Researcher: What surface of the target does this binder cover?

Modeller: An acidic stretch of strand and helix on diphthamide biosynthesis protein 3, plus neighbouring loops. A 94-residue minibinder lays two helices across it. None of these binders has been made or tested, so structures and outcomes alike are predictions.

Researcher: The target sequence is: MSVFHDEVEIEDFEYDEDTETYYYPCPCGDRFAITKEDLENGEEVATCPSCSLIVKVIYDKDEFMQGEVVAEPVASKPELLKC

The starting binder is: SLPRIMELIRRIIFDITYLMIRLEHRRGSRMRIMRLRRERERLRREGDREELRKVERKLREKEEFLRKTEMKIIMTRIEIRMLMIMLMREIANQ

The two are predicted to dock like this:
């Protein structure tokens, strides 16, 4: 039942910071979409609003957990302006 | 027949478009793998076991995906060649 049109690495998606949504072009002319929240919840399926095609999103689920556990170290960026 | 010729042309155009996308994905995948391999070596020298384990897992997944992408490229090239042969035969039979 889960017949994917394609498997796409998350790095090949285009990210929209305003909607927090990852997009990838669909053959129908629209875009596959999956939100950052969906990825954080372990979702792997990006859907197209205009057709029945789905793509499997290839990503590291641990990297999308809450950022404070795997966030970049603050020490890697000297913050002399932290007042 | 003309309808058959047109259908073969459509399929060839679709496959060429698909191939171009796969070639771009392969380039991206190769770049990401190279970066991960360098990060793996750095973490091995620094002894950060937790980050090393994460990078090694991610690297295995990316390498598997690259192999799938390379297979898709091969299969698509074969299909394009077969479609071109079929098209030339259809034209010659007109």
């Amino acid at each position: 039942m889960s017949v994917f049109h394609d498997e796409v690495e998350i790095e090949d998606f285009e990210y929209d910071e305003d909607t927090e949504t990852y997009y990838y072009p669909c053959p129908c002319g629209d875009r596959f979409a999956i939100t950052k929240e969906d990825l954080e919840n372990g979702e792997e399926v990006a859907t197209c609003p205009s057709c029945s095609l789905i793509v499997k999103v290839i990503y590291d689920k641990d990297e999308f957990m809450q950022g404070e556990v795997v966030a970049e170290p603050v020490a890697s960026k000297p913050e002399l302006l932290k007042c | 027949s003309l309808p058959r010729i047109m259908e073969l042309i459509r399929r060839i155009i679709f496959d060429i478009t698909y191939l171009m996308i796969r070639l771009e994905h392969r380039r991206g995948s190769r770049m990401r793998i190279m970066r991960l391999r360098r990060e793996r070596e750095r973490l091995r020298r620094e002894g950060d076991r937790e980050e090393l384990r994460k990078v090694e897992r991610k690297l295995r997944e990316k390498e598997e995906f690259l192999r799938k992408t390379e297979m898709k490229i091969i299969m698509t090239r074969i299909e394009i060649r077969m479609l071109m042969i079929m098209l030339m035969r259809e034209i010659a039979n007109q």

Does mutating binder Lys62 to Met cost us any binding?

Modeller: Yes, predicted binding drops. Lys62, on the second helix, forms salt bridges with target Glu9 and Glu11. Methionine has similar length but no charge, and the variant cannot be placed reliably.

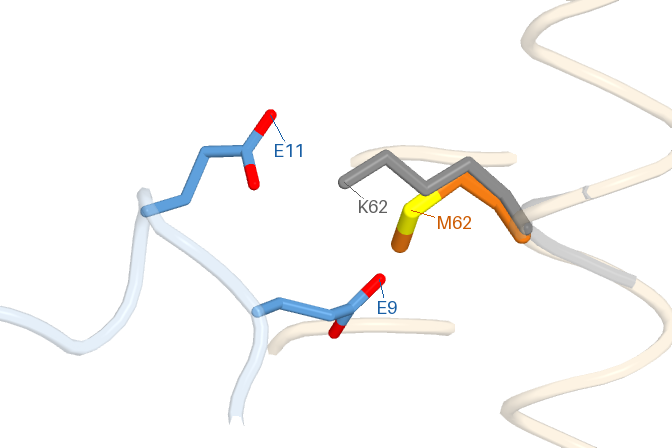
Lys62 to Met on the earlier pose, with the old side chain gray, the new one orange, and target Glu9 and Glu11 blue. These views use one predicted model apiece and draw its polar contacts as dashes; the text goes by what most predictions agree on, which may be fewer bonds.

Researcher: Following Lys58 to Asp, how does the binder compare with the start?

Modeller: It is predicted to bind worse. Lys58, on the second helix, pairs with target Glu63. Aspartate might be repelled there, though the variant's pose is uncertain.

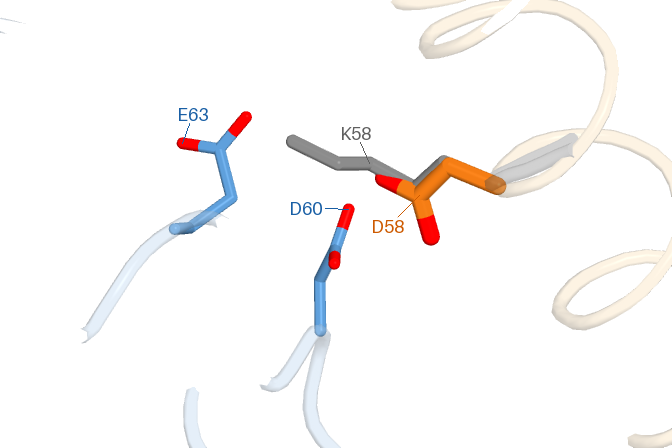
Lys58 to Asp on the earlier pose, with target Asp60 and Glu63.

Researcher: Will the target be bound less tightly after Arg53 to Glu?

Modeller: No, about equally in the prediction. Neither side chain at this second-helix position keeps a steady hold on the target. We stay with the start.

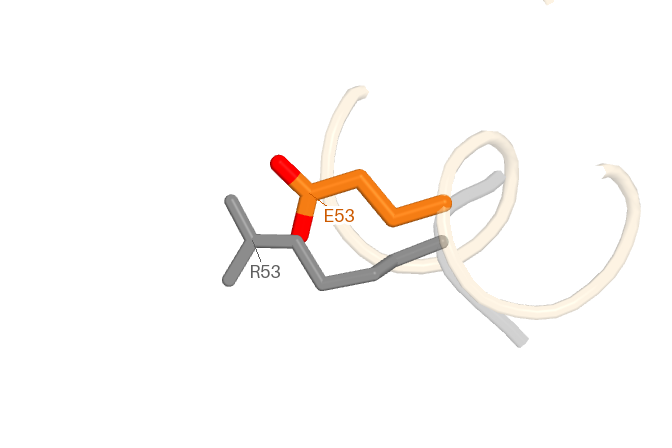
Arg53 to Glu, with no target residue near enough to draw.

Researcher: What does His25 to Arg do to predicted binding?

Modeller: Improvement. On the first helix, histidine touches target Asp12 and hydrogen-bonds to Tyr24. Arginine still touches Asp12, but forms a salt bridge with Asp6 and a hydrogen bond to the Glu7 backbone. Binder Phe14 and Thr17 also gain loop contacts, while Ser29 and Phe65 give up some contact. Arg25 is carried forward.

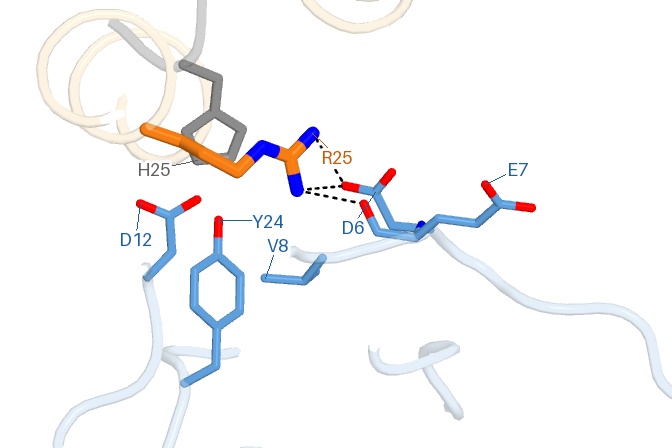
His25 to Arg, with target Asp6, Glu7, Asp12 and Tyr24.

Researcher: Is the Lys62 to Tyr variant predicted to be the better binder?

Modeller: No, far worse than the best design so far. A neutral ring cannot replace the salt bridges to target Glu9 and Glu11, and no dependable pose emerges.

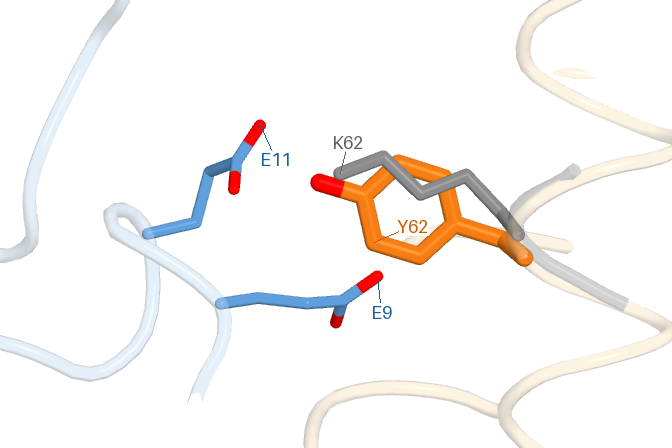
Lys62 to Tyr on the earlier pose, with target Glu9 and Glu11.

Researcher: I'm considering ordering Phe65 to Arg. Does it bind better or worse?

Modeller: Better, by prediction. Phenylalanine, on the second helix, lies against target Glu7, Val8 and Glu9. Arginine rests against Glu9 and Ile58 and forms a salt bridge with Glu7, which probably suits this acidic strand better. We keep Arg65.

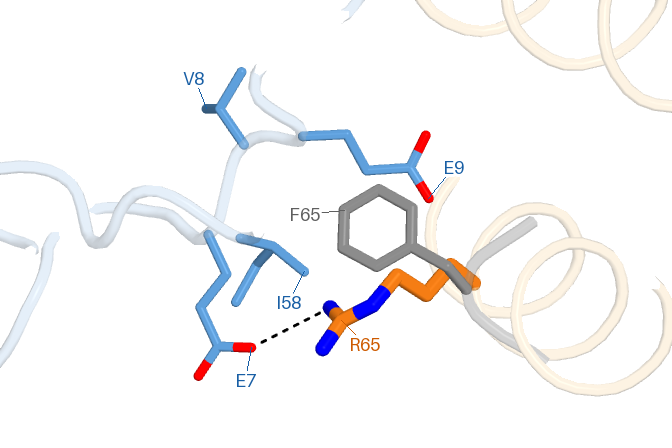
Phe65 to Arg, with target Glu7, Val8, Glu9 and Ile58.

Researcher: Does returning Arg25 to His cost anything?

Modeller: Yes, modelled binding weakens. Histidine hydrogen-bonds to target Asp12, but lacks arginine's salt bridge with Asp6 and its current hydrogen bond to Tyr24. Shorter reach may be responsible.

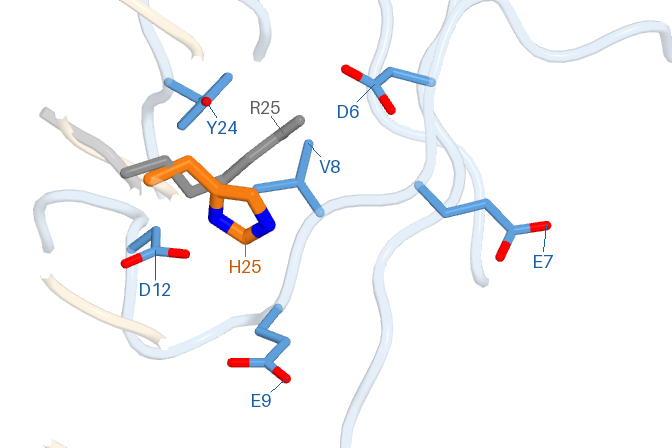
Arg25 to His, with target Asp6, Asp12 and Tyr24.

Researcher: How does Arg65 to Asp compare with the best design so far?

Modeller: It is expected to bind worse. The salt bridge to target Glu7 goes, and a negative charge lands near Glu9 and Asp12. The binder shifts, plausibly through repulsion, and its Lys58 trades target Glu63 for Glu11.

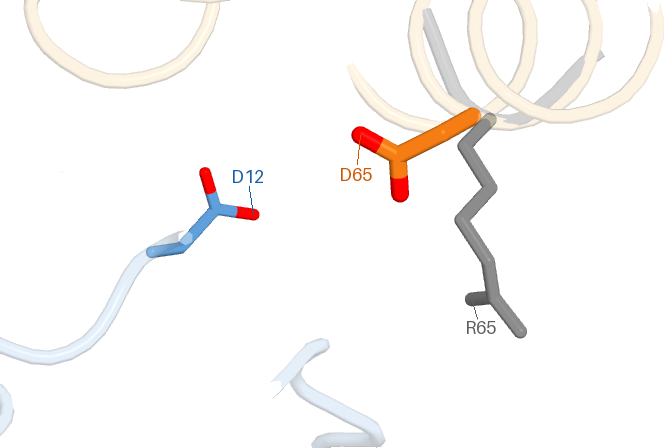
Arg65 to Asp, with the old binder laid onto the new pose and target Asp12 drawn.

Researcher: Will the target be held less tightly after Arg25 to Met?

Modeller: No, predicted binding is similar. Methionine exchanges the contacts with target Asp6, Asp12 and Tyr24 for packing against Val8, while binder Lys72 pairs with Asp6. Position 25 apparently can manage without a charge, though Arg25 stays.

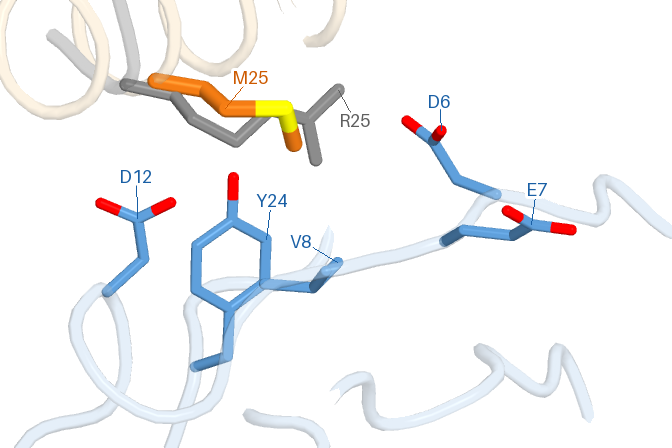
Arg25 to Met, with target Asp6, Val8, Asp12 and Tyr24.

Researcher: Briefly, what follows from Arg32 to His?

Modeller: A large predicted decline. From the first helix, arginine forms salt bridges with target Glu9 and Asp12 and lies against Glu11. Histidine, shorter and mostly neutral, only grazes Glu11. Elsewhere, binder Arg25, Lys58 and Arg65 lose or change polar partners, suggesting that Arg32 steadies the wider interface.

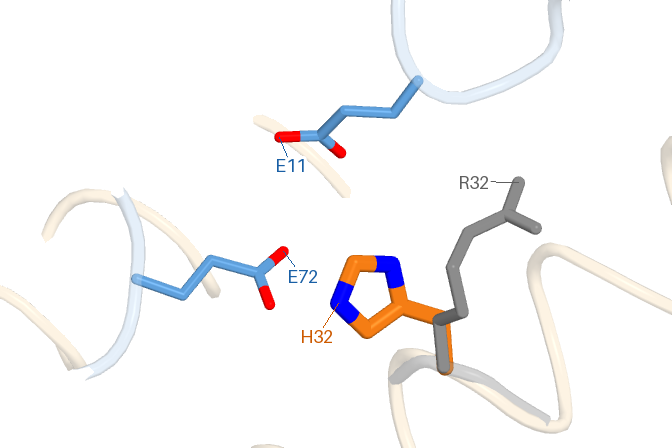
Arg32 to His, with the old binder laid onto the new pose and target Glu11 and Glu72 drawn.

Researcher: Is Lys58 to Glu predicted to bind better?

Modeller: No, comparably, so Lys58 stays. The salt bridge to target Glu63 disappears and glutamate sits near the like-charged Glu11. That bridge seems dispensable here, and the contacts don't explain why glutamate is tolerated when aspartate, in the starting design, is not.

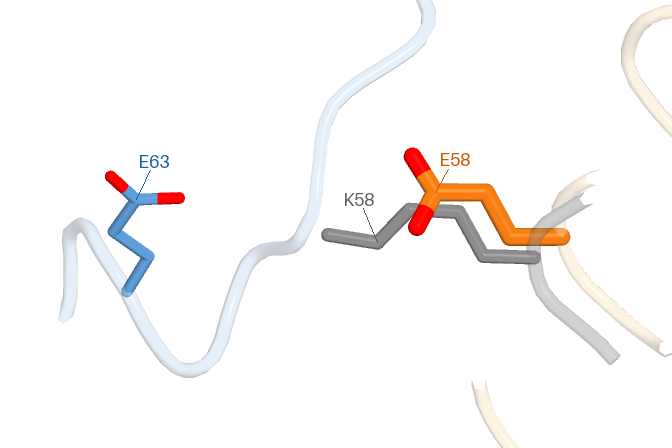
Lys58 to Glu, with target Glu63.

Researcher: If I order Arg65 to His, should I expect better or worse binding?

Modeller: Neither; the prediction is about level. Histidine replaces the salt bridge to target Glu7 with a hydrogen bond to its backbone and still touches Glu9. Binder Ser29 also regains a hydrogen bond to target Glu9, which may help compensate. Arg65 remains.

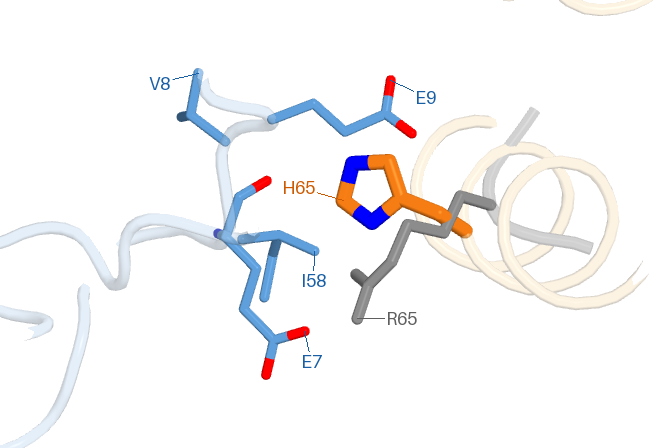
Arg65 to His, with target Glu7, Val8, Glu9 and Ile58.

Researcher: Does Lys62 to Asn cost us binding?

Modeller: Yes, the predicted loss is large. Asparagine is polar but short and neutral, and the variant has no trustworthy pose. With methionine and tyrosine also faring worse, the charge pairing with target Glu9 and Glu11 looks important.

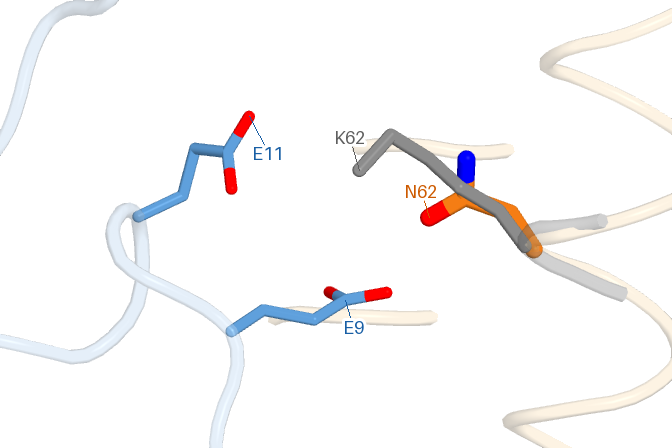
Lys62 to Asn on the earlier pose, with target Glu9 and Glu11.

Researcher: Following Arg25 to Tyr, how does the binder compare?

Modeller: Computed binding is worse than for the best design so far. Tyrosine lies against target Val8, Asp12 and Tyr24 without arginine's polar bonds, although binder Lys72 picks up Asp6. Methionine lacks those bonds too, so this site may prefer a flexible chain to a ring.

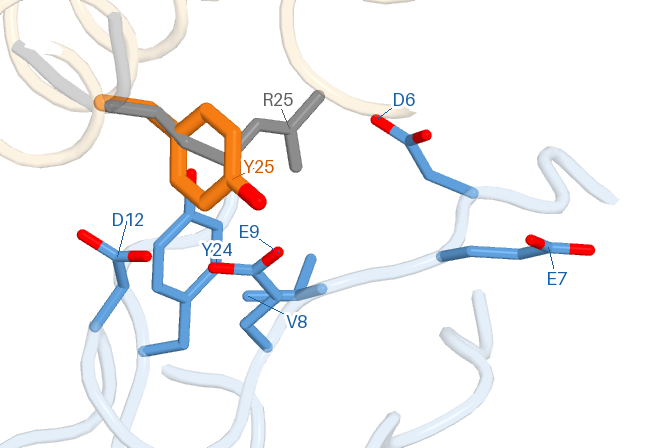
Arg25 to Tyr, with target Asp6, Val8, Asp12 and Tyr24.

Researcher: Will the target be bound less tightly after Arg22 to Leu?

Modeller: No, far more tightly in the prediction, and Leu22 is carried forward. This first-helix arginine forms a salt bridge with target Asp6, which leucine hardly reaches. Binder Lys72 takes up Asp6 and binder Ile21 settles against target Cys26, while Arg25 loses target Asp12 and Arg32 loses target Glu9. Leucine may let the helix seat better against the loop, but the contacts don't fully explain so large a gain.

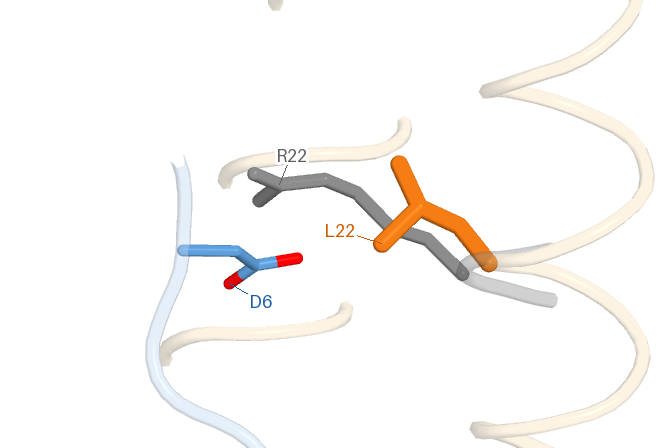
Arg22 to Leu, with target Asp6.

Researcher: What is the predicted effect of Tyr18 to Phe?

Modeller: Negligible. Either ring, on the first helix, rests against target His5, Asp6 and Pro27. The hydroxyl's hydrogen bond to Asp6 goes, apparently at little cost. We keep Tyr18.

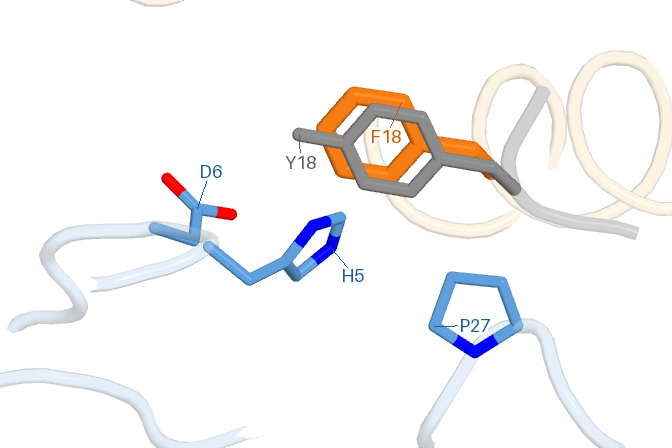
Tyr18 to Phe, with target His5, Asp6 and Pro27.

Researcher: Is this round's Leu22 to His variant predicted to be the better binder?

Modeller: No, worse. Both residues only brush target Asp6, but with histidine, binder Tyr18 loses its packing and hydrogen bond there. Position 22 may act through its neighbours.

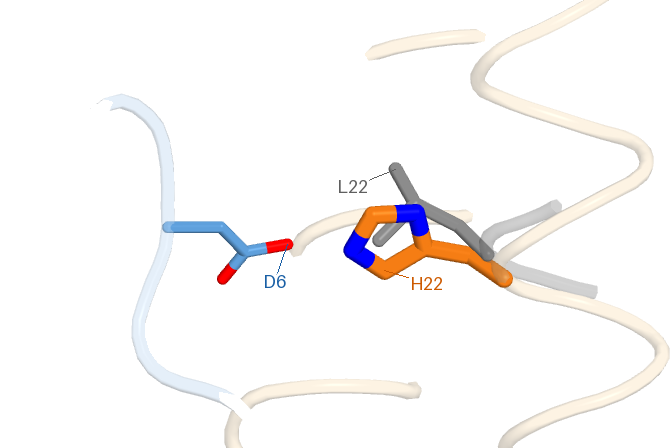
Leu22 to His, with target Asp6.

Researcher: Would ordering Thr17 to His get me better or worse binding?

Modeller: About the same, as modelled. Both first-helix residues touch target Pro27. Histidine adds a hydrogen bond to its backbone without evident benefit, so Thr17 stays.

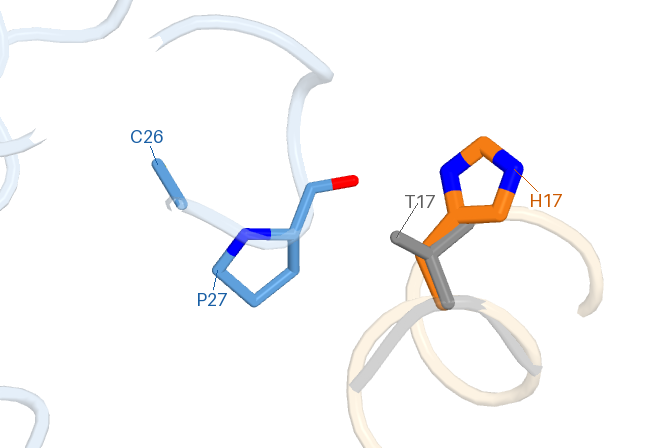
Thr17 to His, with target Cys26 and Pro27.

Researcher: Does Tyr18 to Gln cost anything?

Modeller: No, predicted binding holds. Glutamine gives up target Asp6, but hydrogen-bonds to His5 and still lies against Pro27. A ring seems optional here, though Tyr18 is retained.

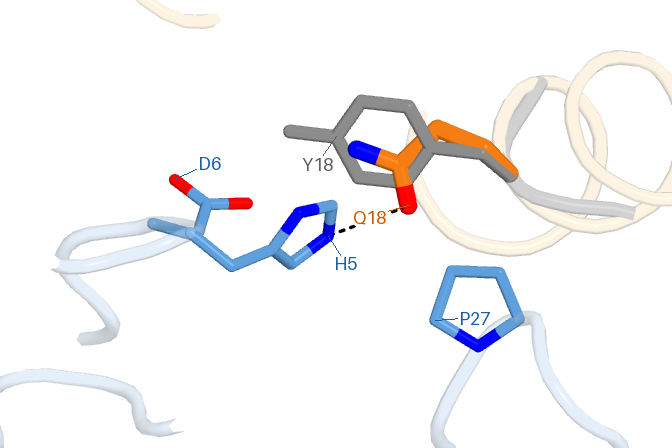
Tyr18 to Gln, with target His5, Asp6 and Pro27.

Researcher: Which design comes out best across the rounds?

Modeller: The one combining His25 to Arg, Phe65 to Arg and Arg22 to Leu. It is predicted to bind far better than the start, with a confidently modelled interface.

Its sequence is: SLPRIMELIRRIIFDITYLMILLERRRGSRMRIMRLRRERERLRREGDREELRKVERKLREKEERLRKTEMKIIMTRIEIRMLMIMLMREIANQ

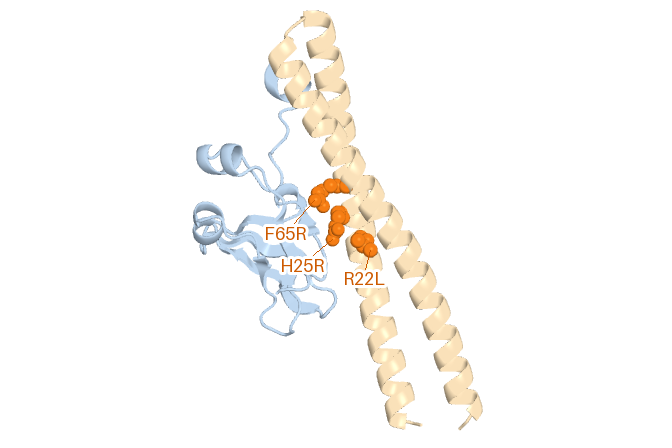
The final complex, with the target pale blue, the binder pale orange and the mutated side chains as orange spheres.

Researcher: So what does this target want from a binder?

Modeller: The predictions favor long, positive side chains at particular sites, above all Lys62 against target Glu9 and Glu11, and Arg32 against target Glu11 and Asp12. Position 65 does best with arginine or histidine bonding to target Glu7, and position 25 with flexible arginine or methionine. Binder Phe14, Thr17, Tyr18 and Ile21 cover the patch around target Pro27, with some freedom at 17 and 18. At 22, leucine is favored over histidine and even over a salt-bridging arginine. The choices to avoid are neutral replacements at 62, histidine at 32, rings at 25, and aspartate at 58 or 65.